Side-chain swaps in an antibody Fv designed against GrdX

The starting design was an antibody Fv set against a largely helical face of the GrdX protein from Lactobacillales. Structures and binding effects alike were computed, and none was measured. Residues are numbered sequentially along each chain.

Target: MKIITNNPLVAKEIDNIPIDFIEGSYRDVLLKAHRDIVENSYALLTHPLSGSIKPNETVYKSIIVAPQKSHSVDMESLVIVEKAIDVYDHFQEMRKTPDWNERILEDFAVVDFHIIQGAISQIQVPPRYL

Starting design: VH: EVQLVESGGGLVKPGGSLKLSCTASGFTSDDDVFSWVRQTPEKRLEWVAFIFLEFNLTYYPDTVKGRFTISRDNAENTLYLQMSSLKSEDTAIYYCAREAWILSSYWGLGTTLTVSS VL: DIQMTQSPSSLSASLGGRVTITCKASQDIGKRLAWYQHKPGKGPRLLIHYADLLLPGIPSRFSGSGSGRDYSFSISNLEPEDVATYYCLQKGPYYSFGAGTKLELK

Predicted structure:
Amino acid sequence: MKIITNNPLVAKEIDNIPIDFIEGSYRDVLLKAHRDIVENSYALLTHPLSGSIKPNETVYKSIIVAPQKSHSVDMESLVIVEKAIDVYDHFQEMRKTPDWNERILEDFAVVDFHIIQGAISQIQVPPRYL
Amino acid sequence: EVQLVESGGGLVKPGGSLKLSCTASGFTSDDDVFSWVRQTPEKRLEWVAFIFLEFNLTYYPDTVKGRFTISRDNAENTLYLQMSSLKSEDTAIYYCAREAWILSSYWGLGTTLTVSS
Amino acid sequence: DIQMTQSPSSLSASLGGRVTITCKASQDIGKRLAWYQHKPGKGPRLLIHYADLLLPGIPSRFSGSGSGRDYSFSISNLEPEDVATYYCLQKGPYYSFGAGTKLELK
Repeated sequence: MKIITNNPLVAKEIDNIPIDFIEGSYRDVLLKAHRDIVENSYALLTHPLSGSIKPNETVYKSIIVAPQKSHSVDMESLVIVEKAIDVYDHFQEMRKTPDWNERILEDFAVVDFHIIQGAISQIQVPPRYL
Repeated sequence: EVQLVESGGGLVKPGGSLKLSCTASGFTSDDDVFSWVRQTPEKRLEWVAFIFLEFNLTYYPDTVKGRFTISRDNAENTLYLQMSSLKSEDTAIYYCAREAWILSSYWGLGTTLTVSS
Repeated sequence: DIQMTQSPSSLSASLGGRVTITCKASQDIGKRLAWYQHKPGKGPRLLIHYADLLLPGIPSRFSGSGSGRDYSFSISNLEPEDVATYYCLQKGPYYSFGAGTKLELK
């Protein structure tokens, strides 16, 4: 599995999972996930939108994807990422993401880092019993 | 399996108002997207409203913007299409559709609106 | 808004035959195109997503292809249950339908 991210804190602090770092916007992260799903048979392990943060408020997003053994397109992942791009674009039409100062950008980076770290823990936690 | 049931159609005079309902009989989640789509007497399909439930994000084509409002009942799995200032061109069968379900299509049977004198 | 030009408006074909329906978009839609089947008294049924991906349970005699602005849908080995109206749908940020193609058997 790998993390697709534009968040420099995620790229800096997570060293046990391959990082696919995107020098770009939230939308560019969504587009890379879309390409990996369609062209490289990846499936989403995390949702491309955060239900707690509107996609026109934060600039940062991290997404965990995993390769499939088959070389087919994972249709569920494709539908989810297509919907996420559409929702992102509708939010941007309503209001563009503000030009945040550095302190607020750091806060959004920390929030995205904690969300993705929690997702990693849920994916990697083994059962307590055998 | 999820079913969508549209209701509330009828005969209305031009300039009138009508509210359509769409009730989901199965599980829905806050990240669901719903649309209203209509089929005209000429058998054309036209999209008329969109809602993303998570943020109550709504969107409309220019042909109905300002006249139609999609909404959700917070207590029920029911979506509404409030229509006002109705025109003869709004005569159609109205379908409620749950978006982005690649494994199945959840279009209902529709409810008919007729706008005439 | 993206315009979808669907051709032909109607078709007549024999059992066991093959038909092809086309849709042309007014701009590149990146394969974000679906094909629907609509029969009288029923709601529309999704057959194909992303131009060429068949939904589970859809017979392989249905197929789709295309990229950019130009898309095709074909039915081979036509069966009586294939009598329907077929629509393409562009699934970008705003939905646009083709005008539909009515398929009849000879």

In CDR-H2, heavy-chain F52, F55, L57 and Y59 covered a patch that included target L49, P55, V87, H90 and F91. Heavy-chain V33 lay against target K83, and heavy-chain I102 against target V79. Light-chain R32 and H49 engaged the acidic target residues D86 and E82, while light-chain Y50 rested on target H34, V38 and L78. Each mutant was built from and compared with the reference, the best design up to that point.

The complex bearing heavy-chain W101D was predicted to be tighter than the starting one. This CDR-H3 tryptophan had only grazed target V79, and the aspartate found no steady partner, so the contacts did not explain the gain. A bulky ring with so little to do may simply have been dispensable. This mutant became the reference.

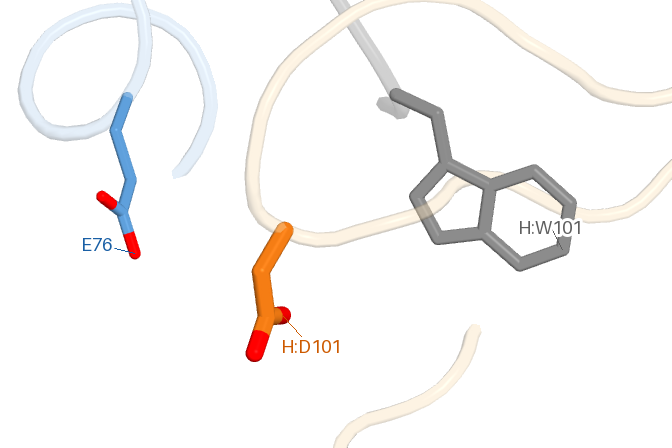
Heavy-chain W101D near target E76, with the old binder laid onto the new pose and, as in all close-ups, the old side chain gray, the new one orange and target residues blue. Dashes in these pictures mark polar contacts in a single prediction; only those that persist from model to model count as bonds in the text.

The joint effect of heavy-chain F55L and L57E on predicted binding was strongly detrimental. In the reference, F55 had lain against target G51, I53, K54 and F91, and L57 against target V87, H90 and F91. The mutant could not be placed reliably. Losing a ring and putting a charge on a largely nonpolar patch were both plausible causes, and neither swap was kept.

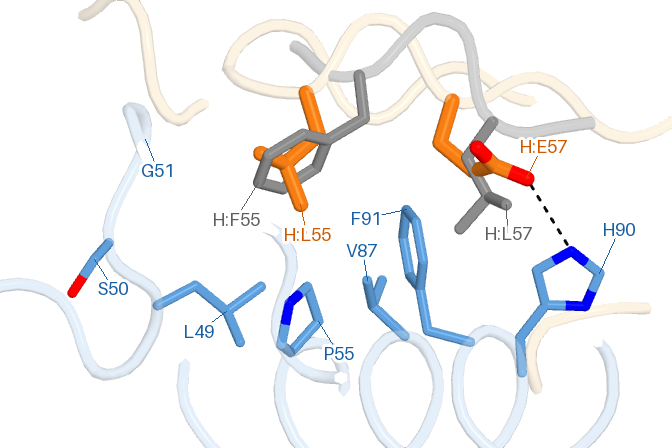
Heavy-chain F55L and L57E with target L49, P55, V87, H90 and F91.

For light-chain H49R, the prediction was sharply unfavorable. This framework histidine had touched target M75 and hydrogen-bonded to target E82. Arginine might seem a natural partner for glutamate, yet no dependable pose emerged, perhaps because the longer side chain did not fit. The histidine stayed.

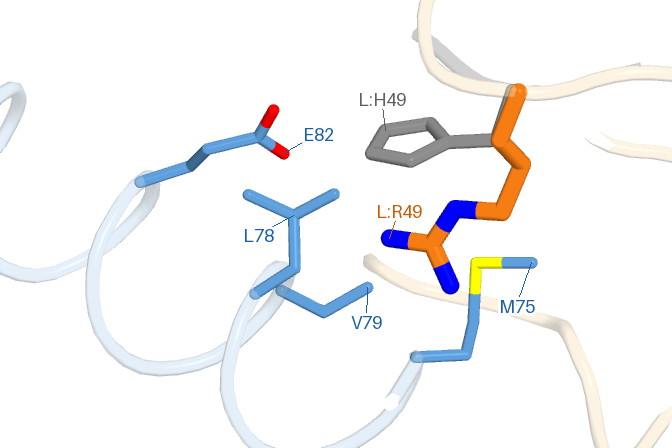
Light-chain H49R laid onto the earlier design's pose, with target M75, L78, V79 and E82.

With light-chain Y94S, the modelled complex was much looser than with the reference. The CDR-L3 tyrosine had by then only brushed target E93, and the serine made no lasting contact. So small a change in contacts did not account for the drop, although the ring may have supported the neighboring loops. The tyrosine was retained.

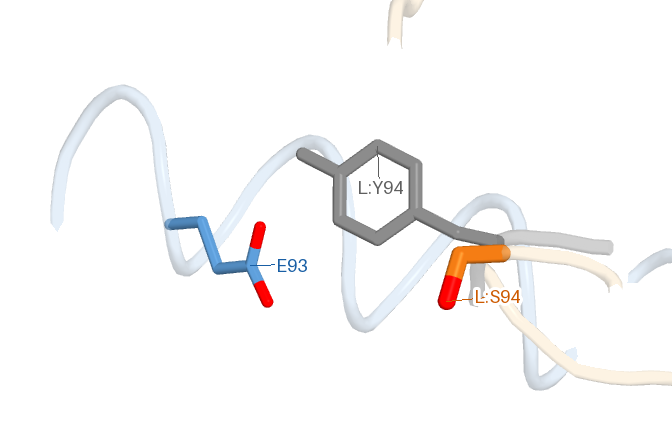
Light-chain Y94S with target E93.

The computed effect of heavy-chain V33T and F55Y together was neutral. In CDR-H1, threonine sat against target K83 just as the similarly shaped valine had. Y55 kept the contact with target F91, reached target P55 and V87, and hydrogen-bonded to the backbone of target S50 and I53. These additions brought the pair no net advantage, and the reference stood.

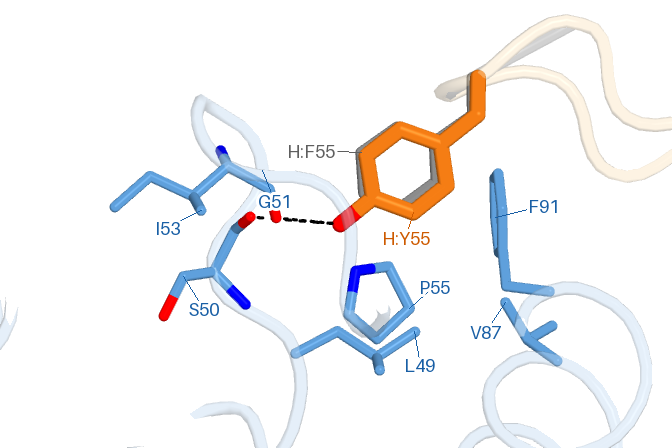
Heavy-chain F55Y with target S50, G51, I53, P55, V87 and F91.

Heavy-chain E54H with L57H came out as highly unfavorable for predicted binding. E54 had rested on target G51, and L57 on target V87, H90 and F91, but the mutant's position was too uncertain to read contacts from. A polar replacement at 57 had again accompanied a large loss, hinting at a need for nonpolar packing there, though it never came alone. Both swaps were dropped.

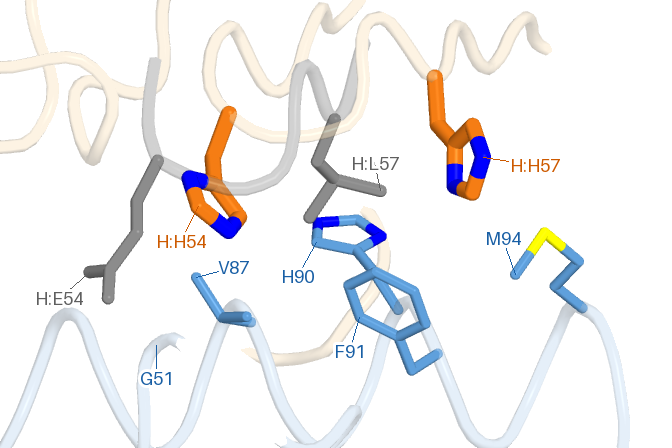
Heavy-chain E54H and L57H with target G51, V87, H90, F91 and M94.

The complex carrying heavy-chain D31Y and L103G was expected to be tighter than with the reference. In CDR-H1, D31 had made a backbone hydrogen bond to target K83. The tyrosine instead lay against target H47 and S50 and bonded to the backbone of target G51, its ring and hydroxyl plausibly suiting that loop. Position 103, in CDR-H3, had no steady contact before or after.

Elsewhere, light-chain Y95 gained a hydrogen bond to target K83 and light-chain P93 met target D86. Heavy-chain L57 left target H90, and light-chain R32 drew near the like charge of target K83. The credit could not be divided between the swaps, and both entered the reference.

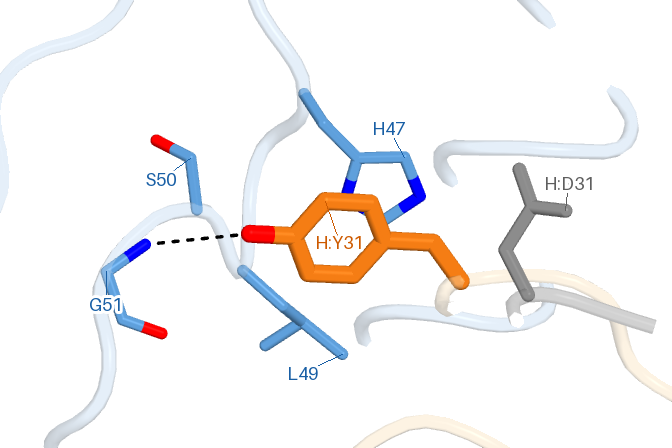
Heavy-chain D31Y with target H47, L49, S50 and G51.

The effect of heavy-chain F55Y and I102S on modelled binding was favorable. Like the phenylalanine, Y55 lay on target K54, P55 and F91, but it also met target V87 and hydrogen-bonded to the backbone of target L49 and I53. I102 had pressed on target M75 and V79, whereas serine only skimmed target M75 and E76.

Next door, heavy-chain D101 now touched target I80 and formed a salt bridge with target K83. Heavy-chain Y31 gave up target S50 and G51 and made a backbone hydrogen bond to target K83, while heavy-chain E99 lost its packing on that lysine. The smaller residue at 102 may have let CDR-H3 settle differently, but neither swap was isolated. Both were carried forward.

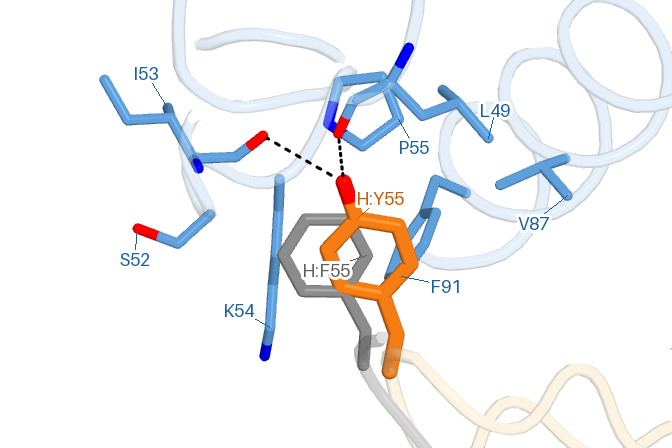
Heavy-chain F55Y with target L49, I53, K54, P55, V87 and F91.

Heavy-chain Y59Q with light-chain Y50N was predicted to be very unfavorable. Q59 preserved the tyrosine's contact with target H90 and added a hydrogen bond to it. In CDR-L2, however, N50 kept only target L78, losing target H34 and V38. Light-chain L55 also left target M75, while heavy-chain L57 regained target H90. The contacts pointed to the missing light-chain ring as the likelier cause, without proving it. The reference was unchanged.

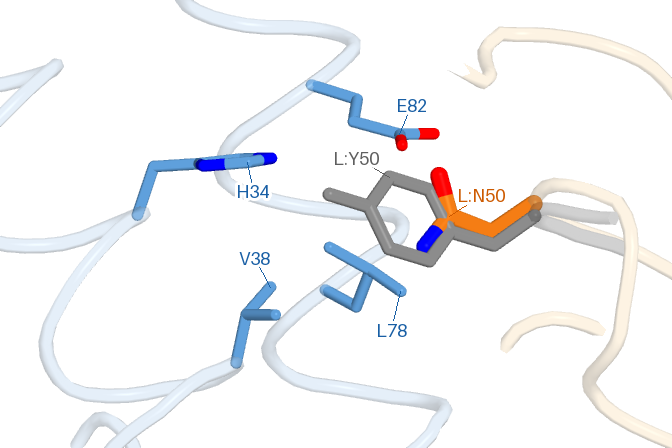
Light-chain Y50N with target H34, V38, L78 and E82.

With heavy-chain F52Y and light-chain G92K, the computed complex was about as tight as with the reference. Y52 stayed on target K83 and V87 but left target L49, and position 92 in CDR-L3 had no steady partner as either residue. Heavy-chain E54 gained a hydrogen bond to the backbone of target G51, and heavy-chain E99 returned to target K83, without net benefit. Neither swap was adopted.

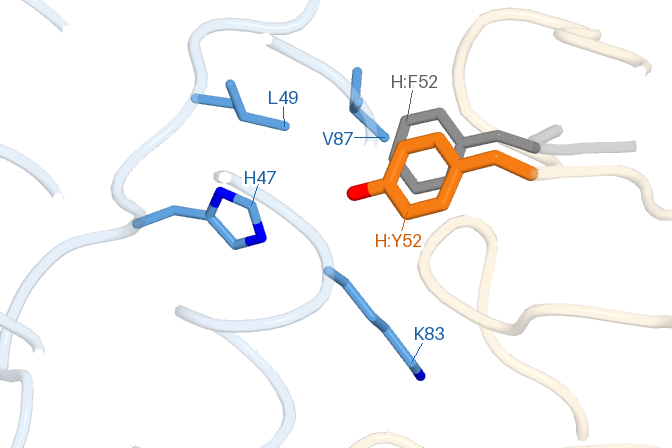
Heavy-chain F52Y with target H47, L49, K83 and V87.

The predicted effect of heavy-chain F52Y paired with light-chain G30D was neutral. This time Y52 matched the phenylalanine's contacts with target L49, K83 and V87. In CDR-L1, D30 just reached target H34, which the glycine had not, and heavy-chain Y31 lost its backbone bond to target K83. Either ring seemed acceptable at heavy-chain 52, and the reference stood.

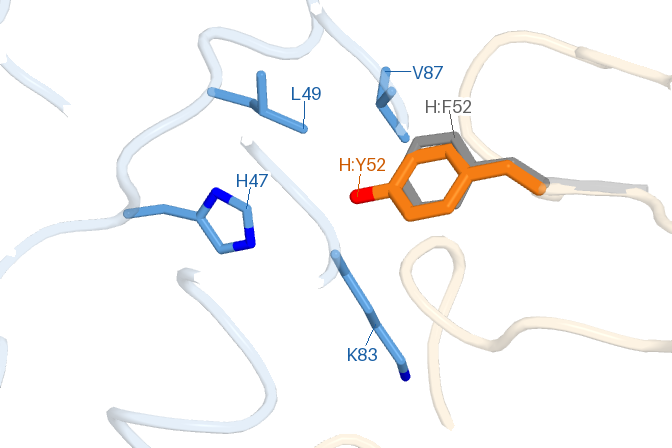
Heavy-chain F52Y, from the mutant with light-chain G30D, beside target H47, L49, K83 and V87.

For heavy-chain T28I with light-chain K91R, the prediction showed essentially no effect on binding. These positions, in CDR-H1 and CDR-L3, had no steady hold on the target before or after, which probably explained the indifference. The swaps were left behind.

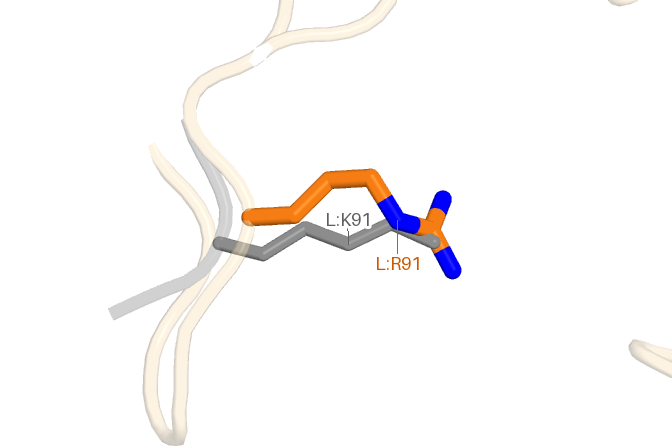
Light-chain K91R, with no target residue close enough to draw.

The complex bearing heavy-chain S102G and light-chain Y50K was predicted to be far looser than with the reference. S102 had only skimmed target M75 and E76, whereas Y50 had spanned target H34, V38 and L78. The mutant gave no trustworthy pose. As with asparagine, a flexible, charged lysine was probably a poor substitute for the ring, although glycine could also have unsettled CDR-H3. Neither swap was kept.

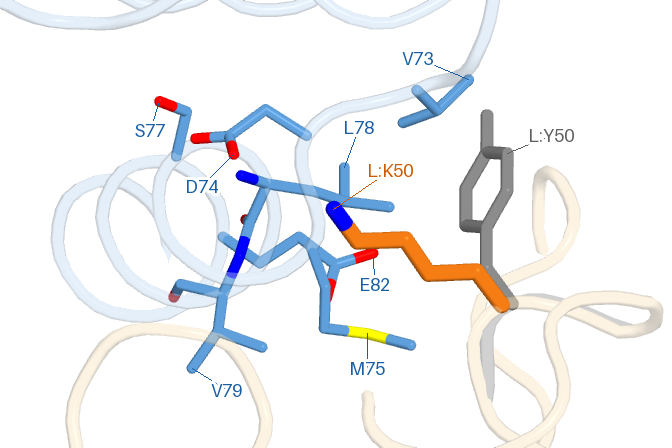
Light-chain Y50K laid onto the earlier design's pose, with target V73, M75, L78, V79 and E82.

The effect of heavy-chain S102I and light-chain R32K on computed binding was severely detrimental. Isoleucine recovered its packing on target M75 and V79, but heavy-chain D101 lost target I80 and the salt bridge to target K83. Heavy-chain Y31 also let go of that lysine, while heavy-chain E99 packed against it. In CDR-L1, R32 had bridged both target E82 and D86, whereas K32 held only D86. Bulk at 102 and the loss of arginine's broad charged group could each have contributed. The reference remained.

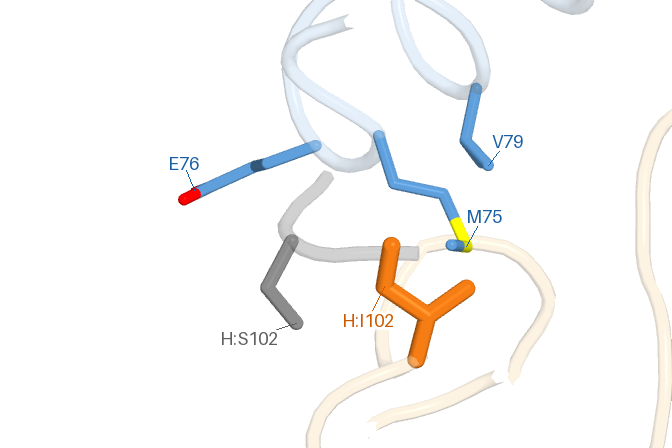
Heavy-chain S102I with target M75, E76 and V79, the old binder laid onto the new pose.

For heavy-chain F34M, the predicted effect was negligible. Neither side chain at this CDR-H1 position made steady contact with the target. Heavy-chain Y31 lost its backbone bond to target K83, apparently at little cost, and the swap was not adopted.

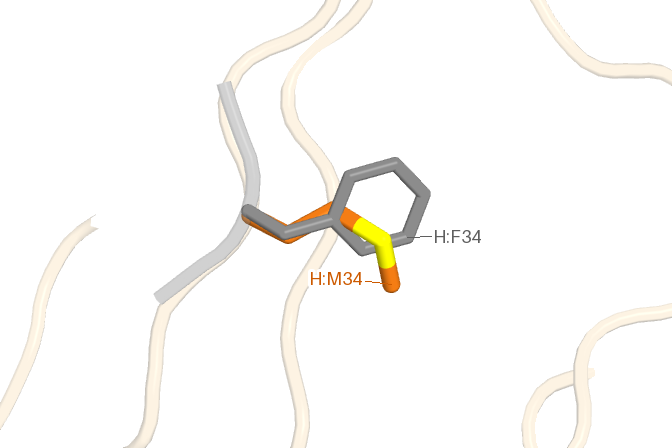
Heavy-chain F34M, with no target residue close enough to draw.

The best design overall carried heavy-chain D31Y, F55Y, W101D, I102S and L103G, with the light chain unchanged. It was predicted to bind far better than the starting design, and its interface was modelled with confidence.

Final design: VH: EVQLVESGGGLVKPGGSLKLSCTASGFTSDYDVFSWVRQTPEKRLEWVAFIFLEYNLTYYPDTVKGRFTISRDNAENTLYLQMSSLKSEDTAIYYCAREADSGSSYWGLGTTLTVSS VL: DIQMTQSPSSLSASLGGRVTITCKASQDIGKRLAWYQHKPGKGPRLLIHYADLLLPGIPSRFSGSGSGRDYSFSISNLEPEDVATYYCLQKGPYYSFGAGTKLELK

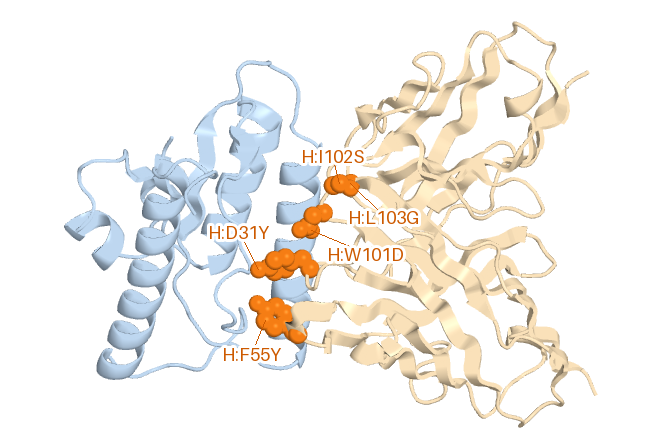
The final complex, with the target pale blue, the binder pale orange and side chains that differ from the start as orange spheres.

Taken together, the predictions favored aromatic and nonpolar cover over target L49, P55, V87, H90 and F91. This came from rings at heavy-chain 52 and 59, leucine at heavy-chain 57, and a tyrosine at heavy-chain 55 that also bonded to the target backbone. Heavy-chain Y31 extended the cover to target H47, and light-chain Y50 supplied a ring for target H34, V38 and L78. The favored charge pairing put heavy-chain D101 against target K83, with a small serine beside it at 102, and light-chain R32 across target E82 and D86, with light-chain H49 also bonding to E82.

The predictions argued most directly against arginine at light-chain 49 and serine in place of light-chain Y94, each tested alone. On the weaker evidence of paired swaps, they also disfavored polar residues at heavy-chain 57, loss of the ring at heavy-chain 55 or light-chain 50, and a bulky heavy-chain 102 combined with lysine at light-chain 32.